Design review of an antibody Fv against a Sphingobium YciI family protein

The target is a YciI family protein from an unclassified Sphingobium, possibly a single domain of it.

Target sequence: MFIVSLHYIVDLPTVDSHMDAHVAWLKAGLADGWLLVAGRKVPRDGGILIARGVKADIEAKVATDPFVLNGVAEVTLTQFNPSFVADGLEFLKT

Starting Fv, numbered sequentially along each chain: VH: QVQLVQSGAEVKKPGASVKVSCKASGYTFTEYYMQWVRQAPGQGLEWMGEIYPKSGDTEYTENFKDRVTMTRDTSTSTVYMELSSLRSEDTAVYYCARTLEEKDSGSGFYVWGQGTLVTVSS VL: DIQMTQSPSSLSASVGDRVTITCGASENFYFILNWYQQKPGKAPKLLIYGINNLADGVPSRFSGSGSGTDFTLTISSLQPEDFATYYCQNDDYKYMTFGQGTKVEIK

In silico complex, binder last:
């Protein structure tokens, strides 16, 4: 599994001007099944995604984010093995 | 000390316009969104819109976009809200509020003006 | 547009009671919820920003929680100065919406 950390590198008014496209991209990723969780950081300096799949595929998906394409955010990708999960989340171990 | 001081109470007739001022002090005026919120007697809070003083860019809620104009004067650190074609249901206290964080319109409304009562009666 | 529904619309409580107010959103947020307190004849006061962060000068008896569409304001031990109306507010880049308010009254 992957933690995708987005860090904003432009001011928030510029971030917000790209937000509609980014949200549409998030919804598509959720519908496709590779994106599991997306949320805004507190304080508001970026976002966090949780994804599953093959590393090369996740890298390719994230490269199409409008925030990445338009220079709004930098990405840090962290892979982890979900060795411990809560009841009802056992599917994450596959 | 961060402060927002609004203009005084207004009494208007239906069909008139009102312009409420909000003078800011104690912070970098251009870097924070200014919000406008109204409250009719005995009612809840209603967000009207916002202005970013650096650019002058505005966003208005659908209910007000045809009747409201927000402007600023950076030389006096003052924001203005003008509401036209007044109706009796526009009777309310009108608040300006500054956001908690620079450049973040949704960071919470931290500093509030004292409110301006606008009464619309025939 | 996102609709914010608070529950209850009013409640009566005694000093020392634990009070819980809920706020539900009509759809998922990419943003975080704020809470305000308002006393009669006064401007609202920011209590909690970013779901669970106390604003400056807010006592630790106030706490916020929740995620997704469901959020809660808790007062762990109600004080005389806490009798007021409480509003949730969405913290969205595009829309700012207040809940209808919850009036907390002395029992």

All structures and effects described here come from computational prediction, not from measurement.

With light I51->A in place in round 1, the target is predicted to be engaged about as well as by the parent sequence, the best design so far. Neither side chain at this CDR-L2 position makes steady contact with the target, which probably explains the indifference. Elsewhere, heavy D104 gains packing against target R44 and heavy K103 loses its contact with target P13. The parent sequence keeps I51.

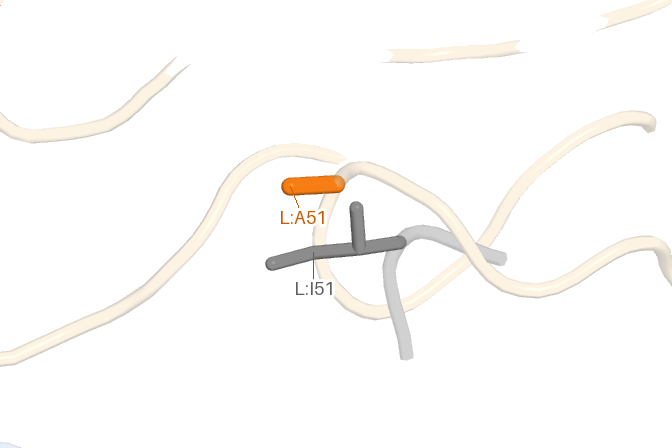
Light I51->A, with no target residue near enough to draw; close-ups show the old side chain in gray, the new one in orange and target residues in blue. These views use one predicted model apiece and draw its polar contacts as dashes; some don't hold up in repeat predictions, and the text doesn't count them.

Swap in light Y93->V in round 2 and the binder is expected to bind much like the parent sequence. The CDR-L3 tyrosine rests against target D16 and M19 and hydrogen bonds to D20, all helical residues. Valine cannot form that bond, but the variant has no reliable modeled pose, so the tie is hard to interpret. Y93 stays.

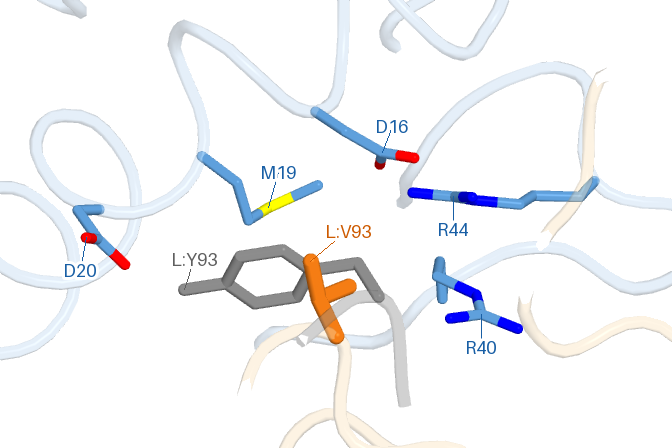
Light Y93->V, with target D16, M19, D20, R40 and R44.

Versus the parent sequence, the light M96->H variant of round 3 is predicted to be the stronger binder. Neither residue at this CDR-L3 position holds a steady contact with the target. The pose shifts, and light Y30 leaves target L26. Histidine may act indirectly, through the way the loop sits, but the contacts do not explain the gain. H96 enters the parent sequence.

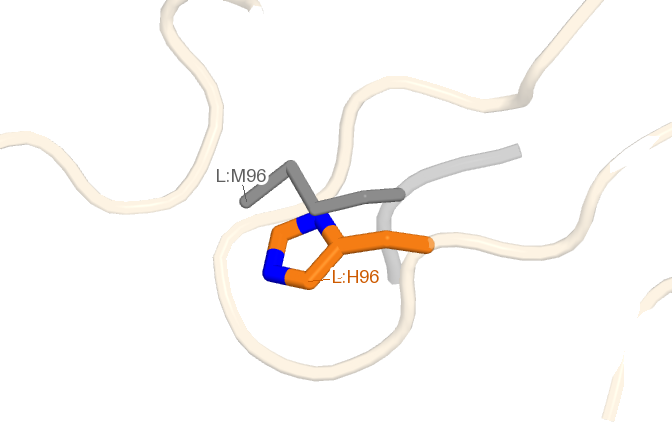
Light M96->H, with no target residue close enough to be shown.

Modeling suggests that, upon light Y93->E in round 4, the binder loses much of its affinity for the target. In the current parent sequence the tyrosine lies against target D16, M19 and D20 and hydrogen bonds to D20. The glutamate variant cannot be placed with confidence. A negative charge beside two aspartates is a plausible cause, and the substitution is dropped.

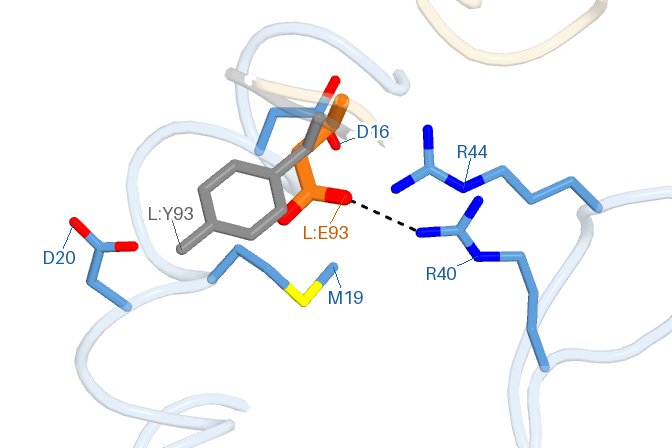
Light Y93->E, shown with target D16, M19, D20, R40 and R44.

With heavy G106->M in round 5, the predicted engagement of the target is better than for the parent sequence. The CDR-H3 glycine has no lasting contact, whereas methionine lies against target R40, on a strand, and R44, in a loop. Arginine has a hydrocarbon stretch below its charged tip, and a flexible nonpolar side chain can settle along it. That added packing is the likely source of the gain, and M106 is carried forward.

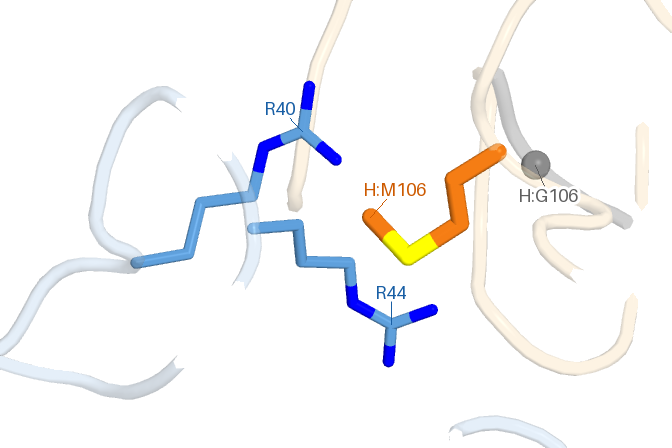
Heavy G106->M, with target R40 and R44.

Put in light Y93->Q in round 6 and the result is a far weaker binder in the prediction. Glutamine still touches target M19 and still hydrogen bonds to D20, but it lacks the ring's packing against D16 and D20. A hydrogen bond to D20 is apparently not enough by itself to make a residue suit this site. The parent sequence is unchanged.

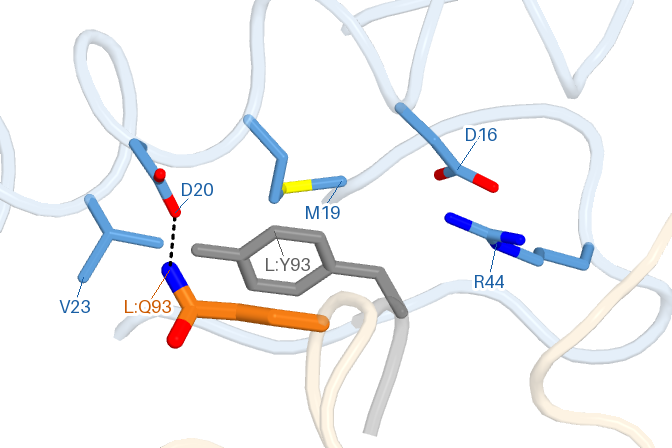
Light Y93->Q, with target D16, M19, D20, V23 and R44.

Compared with the parent sequence, the light Y93->I variant of round 7 is expected to be the weaker binder. Isoleucine keeps the contact with target M19 but gives up the packing on D16 and D20 along with the hydrogen bond. Light Y30 newly reaches target K27, without making up the difference. A nonpolar side chain seems to serve the methionine while offering the aspartates nothing, and it is not kept.

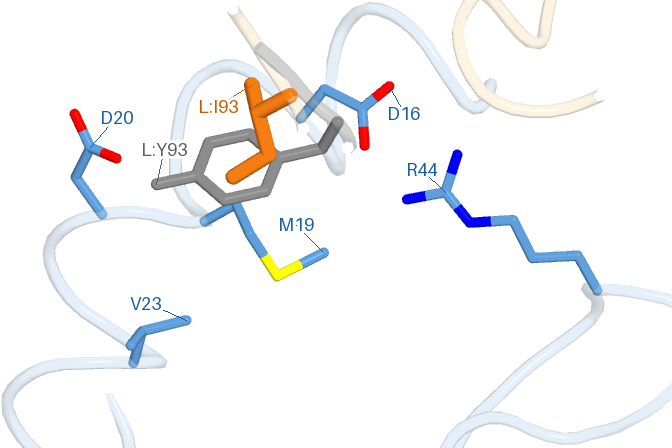
Light Y93->I, alongside target D16, M19, D20, V23 and R44.

In round 8, modeling indicates that light Y93->F costs the binder affinity. Phenylalanine is tyrosine without the hydroxyl: the ring still meets target M19 and D20, but the hydrogen bond to D20 and the contact with D16 disappear. This close comparison suggests that the hydroxyl contributes to the tyrosine's fit in this pose. Y93 is retained.

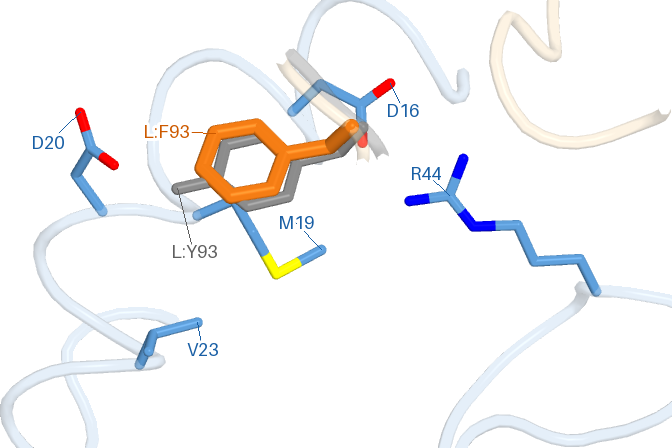
Light Y93->F, with target D16, M19, D20, V23 and R44.

With heavy Y52->V in round 9, the target is predicted to be engaged far worse than by the parent sequence. This CDR-H2 tyrosine sits against P13, in a target helix, and aromatic faces pair well with proline rings. Valine may be too short to supply that surface, although the variant's pose is too uncertain to show what happens. The tyrosine stays.

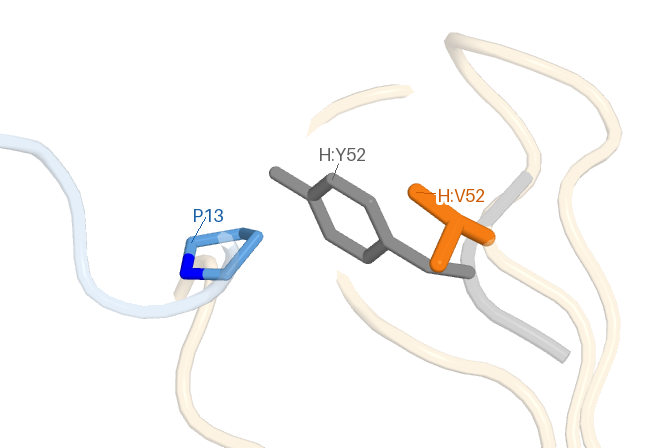
Heavy Y52->V, with target P13.

Swap in heavy S105->K in round 10 and the modeled binder ends up stronger. The CDR-H3 serine only grazes target D16, while the longer lysine packs against it. A positive side chain should also be comfortable near this aspartate, though no salt bridge is seen. Reach and charge may both help, and K105 joins the parent sequence.

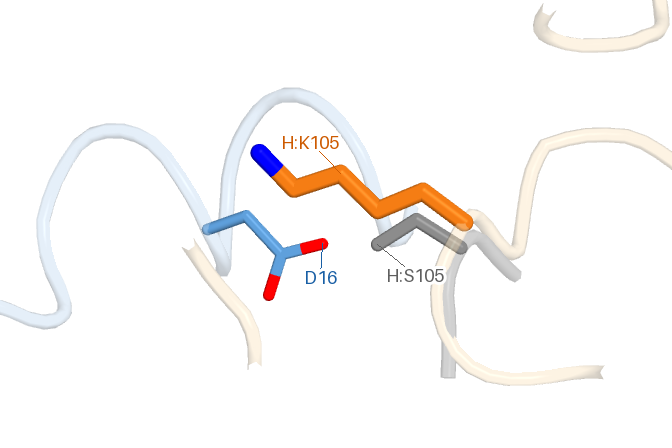
Heavy S105->K, with target D16.

Against the parent sequence, the light D91->W variant of round 11 is predicted to bind more weakly. This CDR-L3 aspartate had a backbone hydrogen bond with target R40 in the starting design but by now makes no steady contact. Tryptophan reaches target D16, while light Y93 loses its hydrogen bond to D20. The bulky ring may gain its contact at the expense of a more useful one nearby. D91 remains.

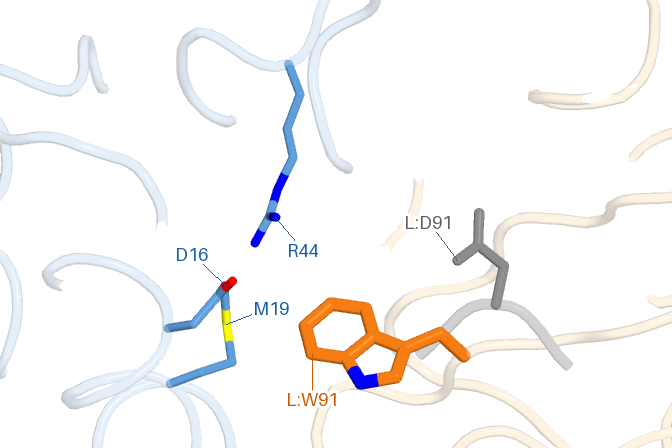
Light D91->W, with target D16, M19 and R44.

Modeling suggests that, upon light K94->Y in round 12, the binder loses affinity. The CDR-L3 lysine forms a salt bridge with target D20, which the neutral tyrosine scarcely brushes. Heavy M106 also comes away from target R44. Losing the charge pair with little in return probably contributes, and the parent sequence keeps K94.

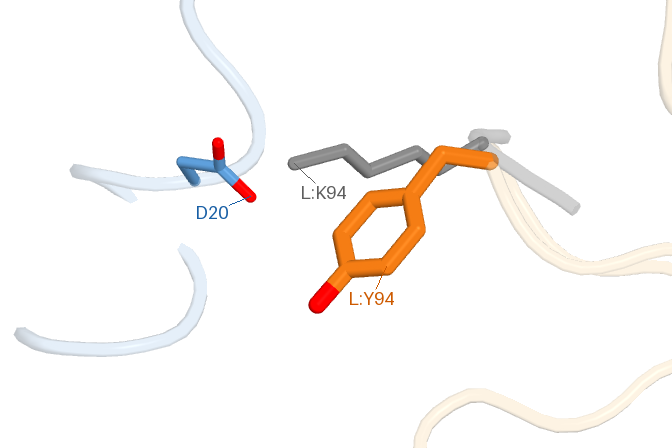
Light K94->Y, with target D20.

With light F29->V + light Y93->N in round 13, the target is predicted to be engaged better than by the parent sequence. F29, in CDR-L1, lies across target V23, L26, K27 and L30, whereas valine makes no steady contact. Y93 at this stage touches target M19, D20 and V23 and hydrogen bonds to D20. Asparagine keeps the M19 contact and the D20 bond, and adds a hydrogen bond to the backbone of D16.

The pose shifts as well. Light Y30 settles on target K27 and light F31 on M19 and V23, while heavy M106 leaves R44 and the salt bridge from light K94 to D20 is lost. The short amide may reach the helix backbone in a way that glutamine did not, and F31 may take over some of the packing given up by F29. Neither substitution is tested alone, so the gain belongs to the pair, and both are carried forward.

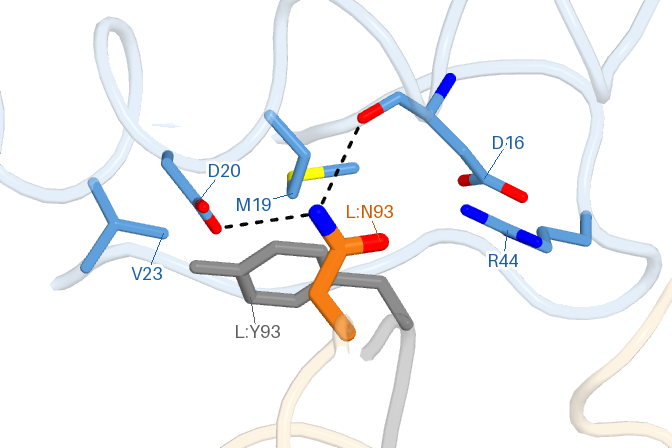
Light Y93->N, with target D16, M19, D20, V23 and R44.

Introduce heavy Y52->W + heavy K103->F in round 14 and the binder is expected to end up weaker. Both positions, in CDR-H2 and CDR-H3 respectively, touch target P13 before and after the change. The contacts therefore do not explain the loss, and it cannot be assigned to either substitution. The pair is dropped.

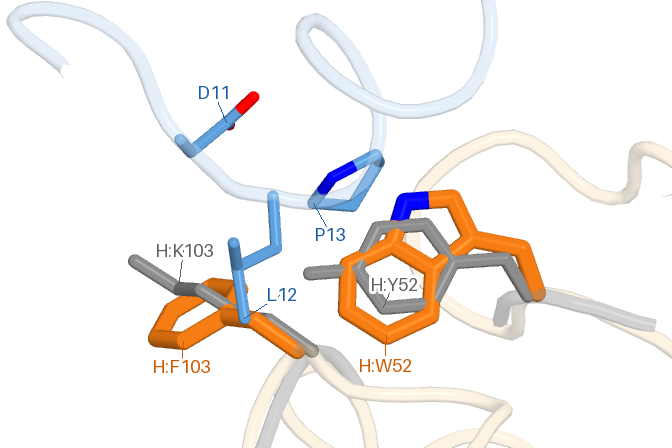
Heavy Y52->W + heavy K103->F, with target D11, L12 and P13.

Versus the parent sequence, the heavy Y52->K variant of round 15 is much the weaker binder in the model. Lysine does not hold the tyrosine's contact with target P13, and heavy Y33 loses the proline too. A new salt bridge between heavy D104 and target R40 does not compensate. Together with the valine result, this suggests that the ring at position 52 helps seat the heavy chain on P13. Y52 is kept.

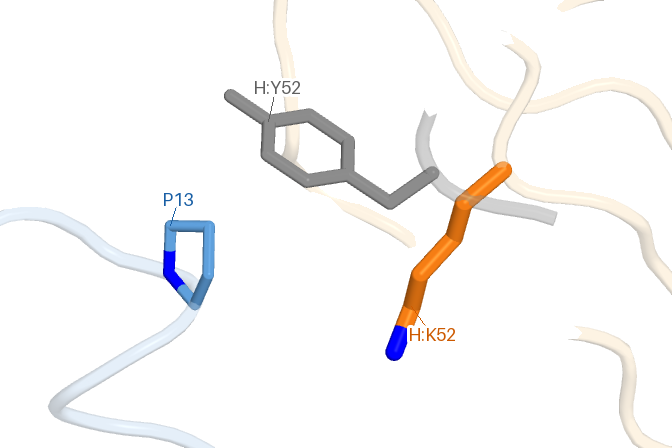
Heavy Y52->K, with target P13.

In round 16, modeling points to a large loss of affinity upon heavy D104->S. The CDR-H3 aspartate rests on target L12 and forms a salt bridge with R44. Serine, shorter and uncharged, only skims both, and heavy Y33 again loses target P13. The aspartate seems to anchor the loop, with effects beyond its own contacts, and it stays.

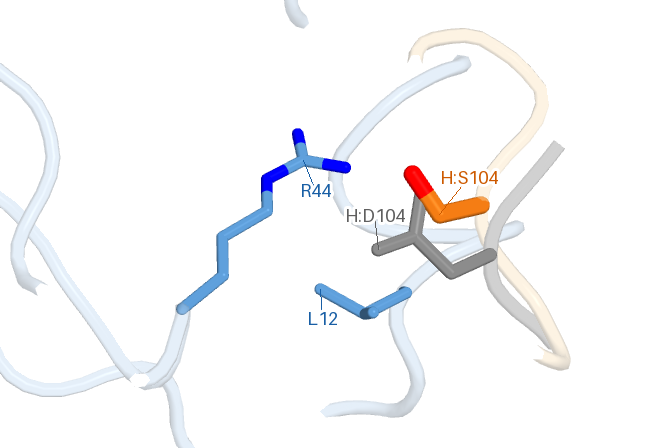
Heavy D104->S, with target L12 and R44.

With heavy D104->F + heavy M106->I in round 17, predicted engagement falls far below that of the parent sequence. The pair replaces the aspartate that meets target L12 and R44 and the methionine that lies on R40. No dependable pose emerges. Removing the negative charge would fit the serine result, but the branched isoleucine could also contribute. Neither substitution is kept.

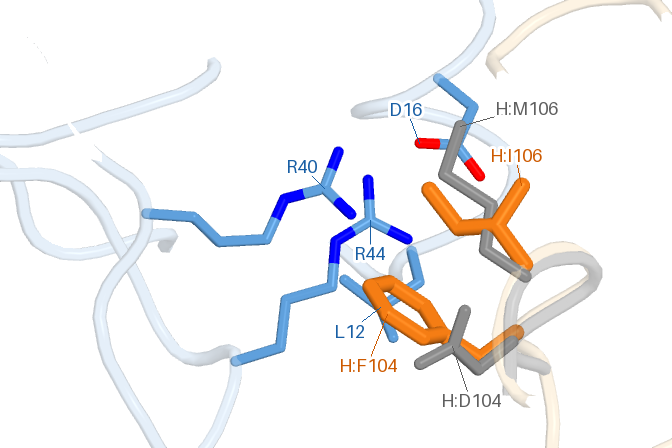
Heavy D104->F + heavy M106->I, laid onto the parent sequence's pose, with target L12, D16, R40 and R44.

Swap in heavy K105->H in round 18 and a weaker binder is predicted. Lysine packs against target D16, whereas histidine, like the original serine, hardly reaches it. Heavy D104 also ends up near D16, bringing like charges together. A shorter, mostly neutral side chain may both lose the packing and leave that repulsion unbalanced. K105 is retained.

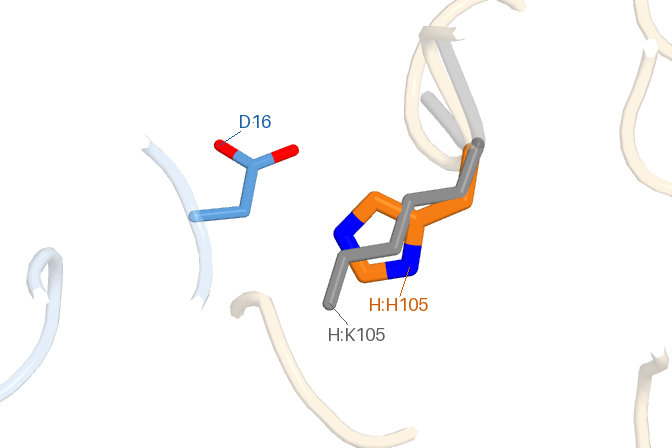
Heavy K105->H, with target D16.

The best design overall is the one from round 13, which carries heavy S105->K + heavy G106->M + light F29->V + light Y93->N + light M96->H. It is predicted to bind far better than the starting design, and its interface is modeled with confidence.

Final Fv: VH: QVQLVQSGAEVKKPGASVKVSCKASGYTFTEYYMQWVRQAPGQGLEWMGEIYPKSGDTEYTENFKDRVTMTRDTSTSTVYMELSSLRSEDTAVYYCARTLEEKDKMSGFYVWGQGTLVTVSS VL: DIQMTQSPSSLSASVGDRVTITCGASENVYFILNWYQQKPGKAPKLLIYGINNLADGVPSRFSGSGSGTDFTLTISSLQPEDFATYYCQNDDNKYHTFGQGTKVEIK

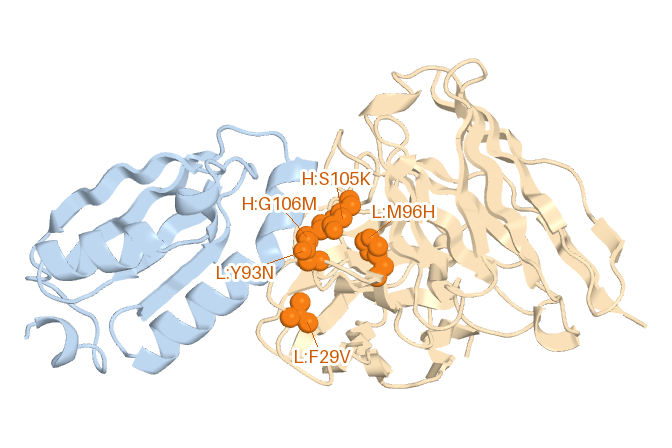
The whole final complex, with the target in pale blue, the binder in pale orange and the side chains that differ from the start as orange spheres.

The predictions favor a heavy chain that surrounds target P13 with Y33, Y52 and K103. Tyrosine is preferred at heavy 52, where a small or charged replacement is very costly and the tryptophan tried together with heavy F103 also falls short. In CDR-H3 they favor aspartate at heavy 104 against target L12 and R44, a long positive side chain at heavy 105 against D16, and a flexible nonpolar one at heavy 106 along R40.

On the light chain, they favor aromatic packing, with Y30 on target K27 and F31 on M19, V23 and R40. At light 93 they favor a neutral hydrogen bond donor that meets D16 and M19 as well as D20: tyrosine in the earlier pose, or asparagine together with light V29. Glutamate and glutamine fare very poorly there, and nonpolar residues bring no gain. Histidine is preferred at light 96, for reasons the contacts leave open. The other changes to avoid are tryptophan at light 91, tyrosine at light 94 while its lysine pairs with target D20, and above all the loss of the aspartate at heavy 104.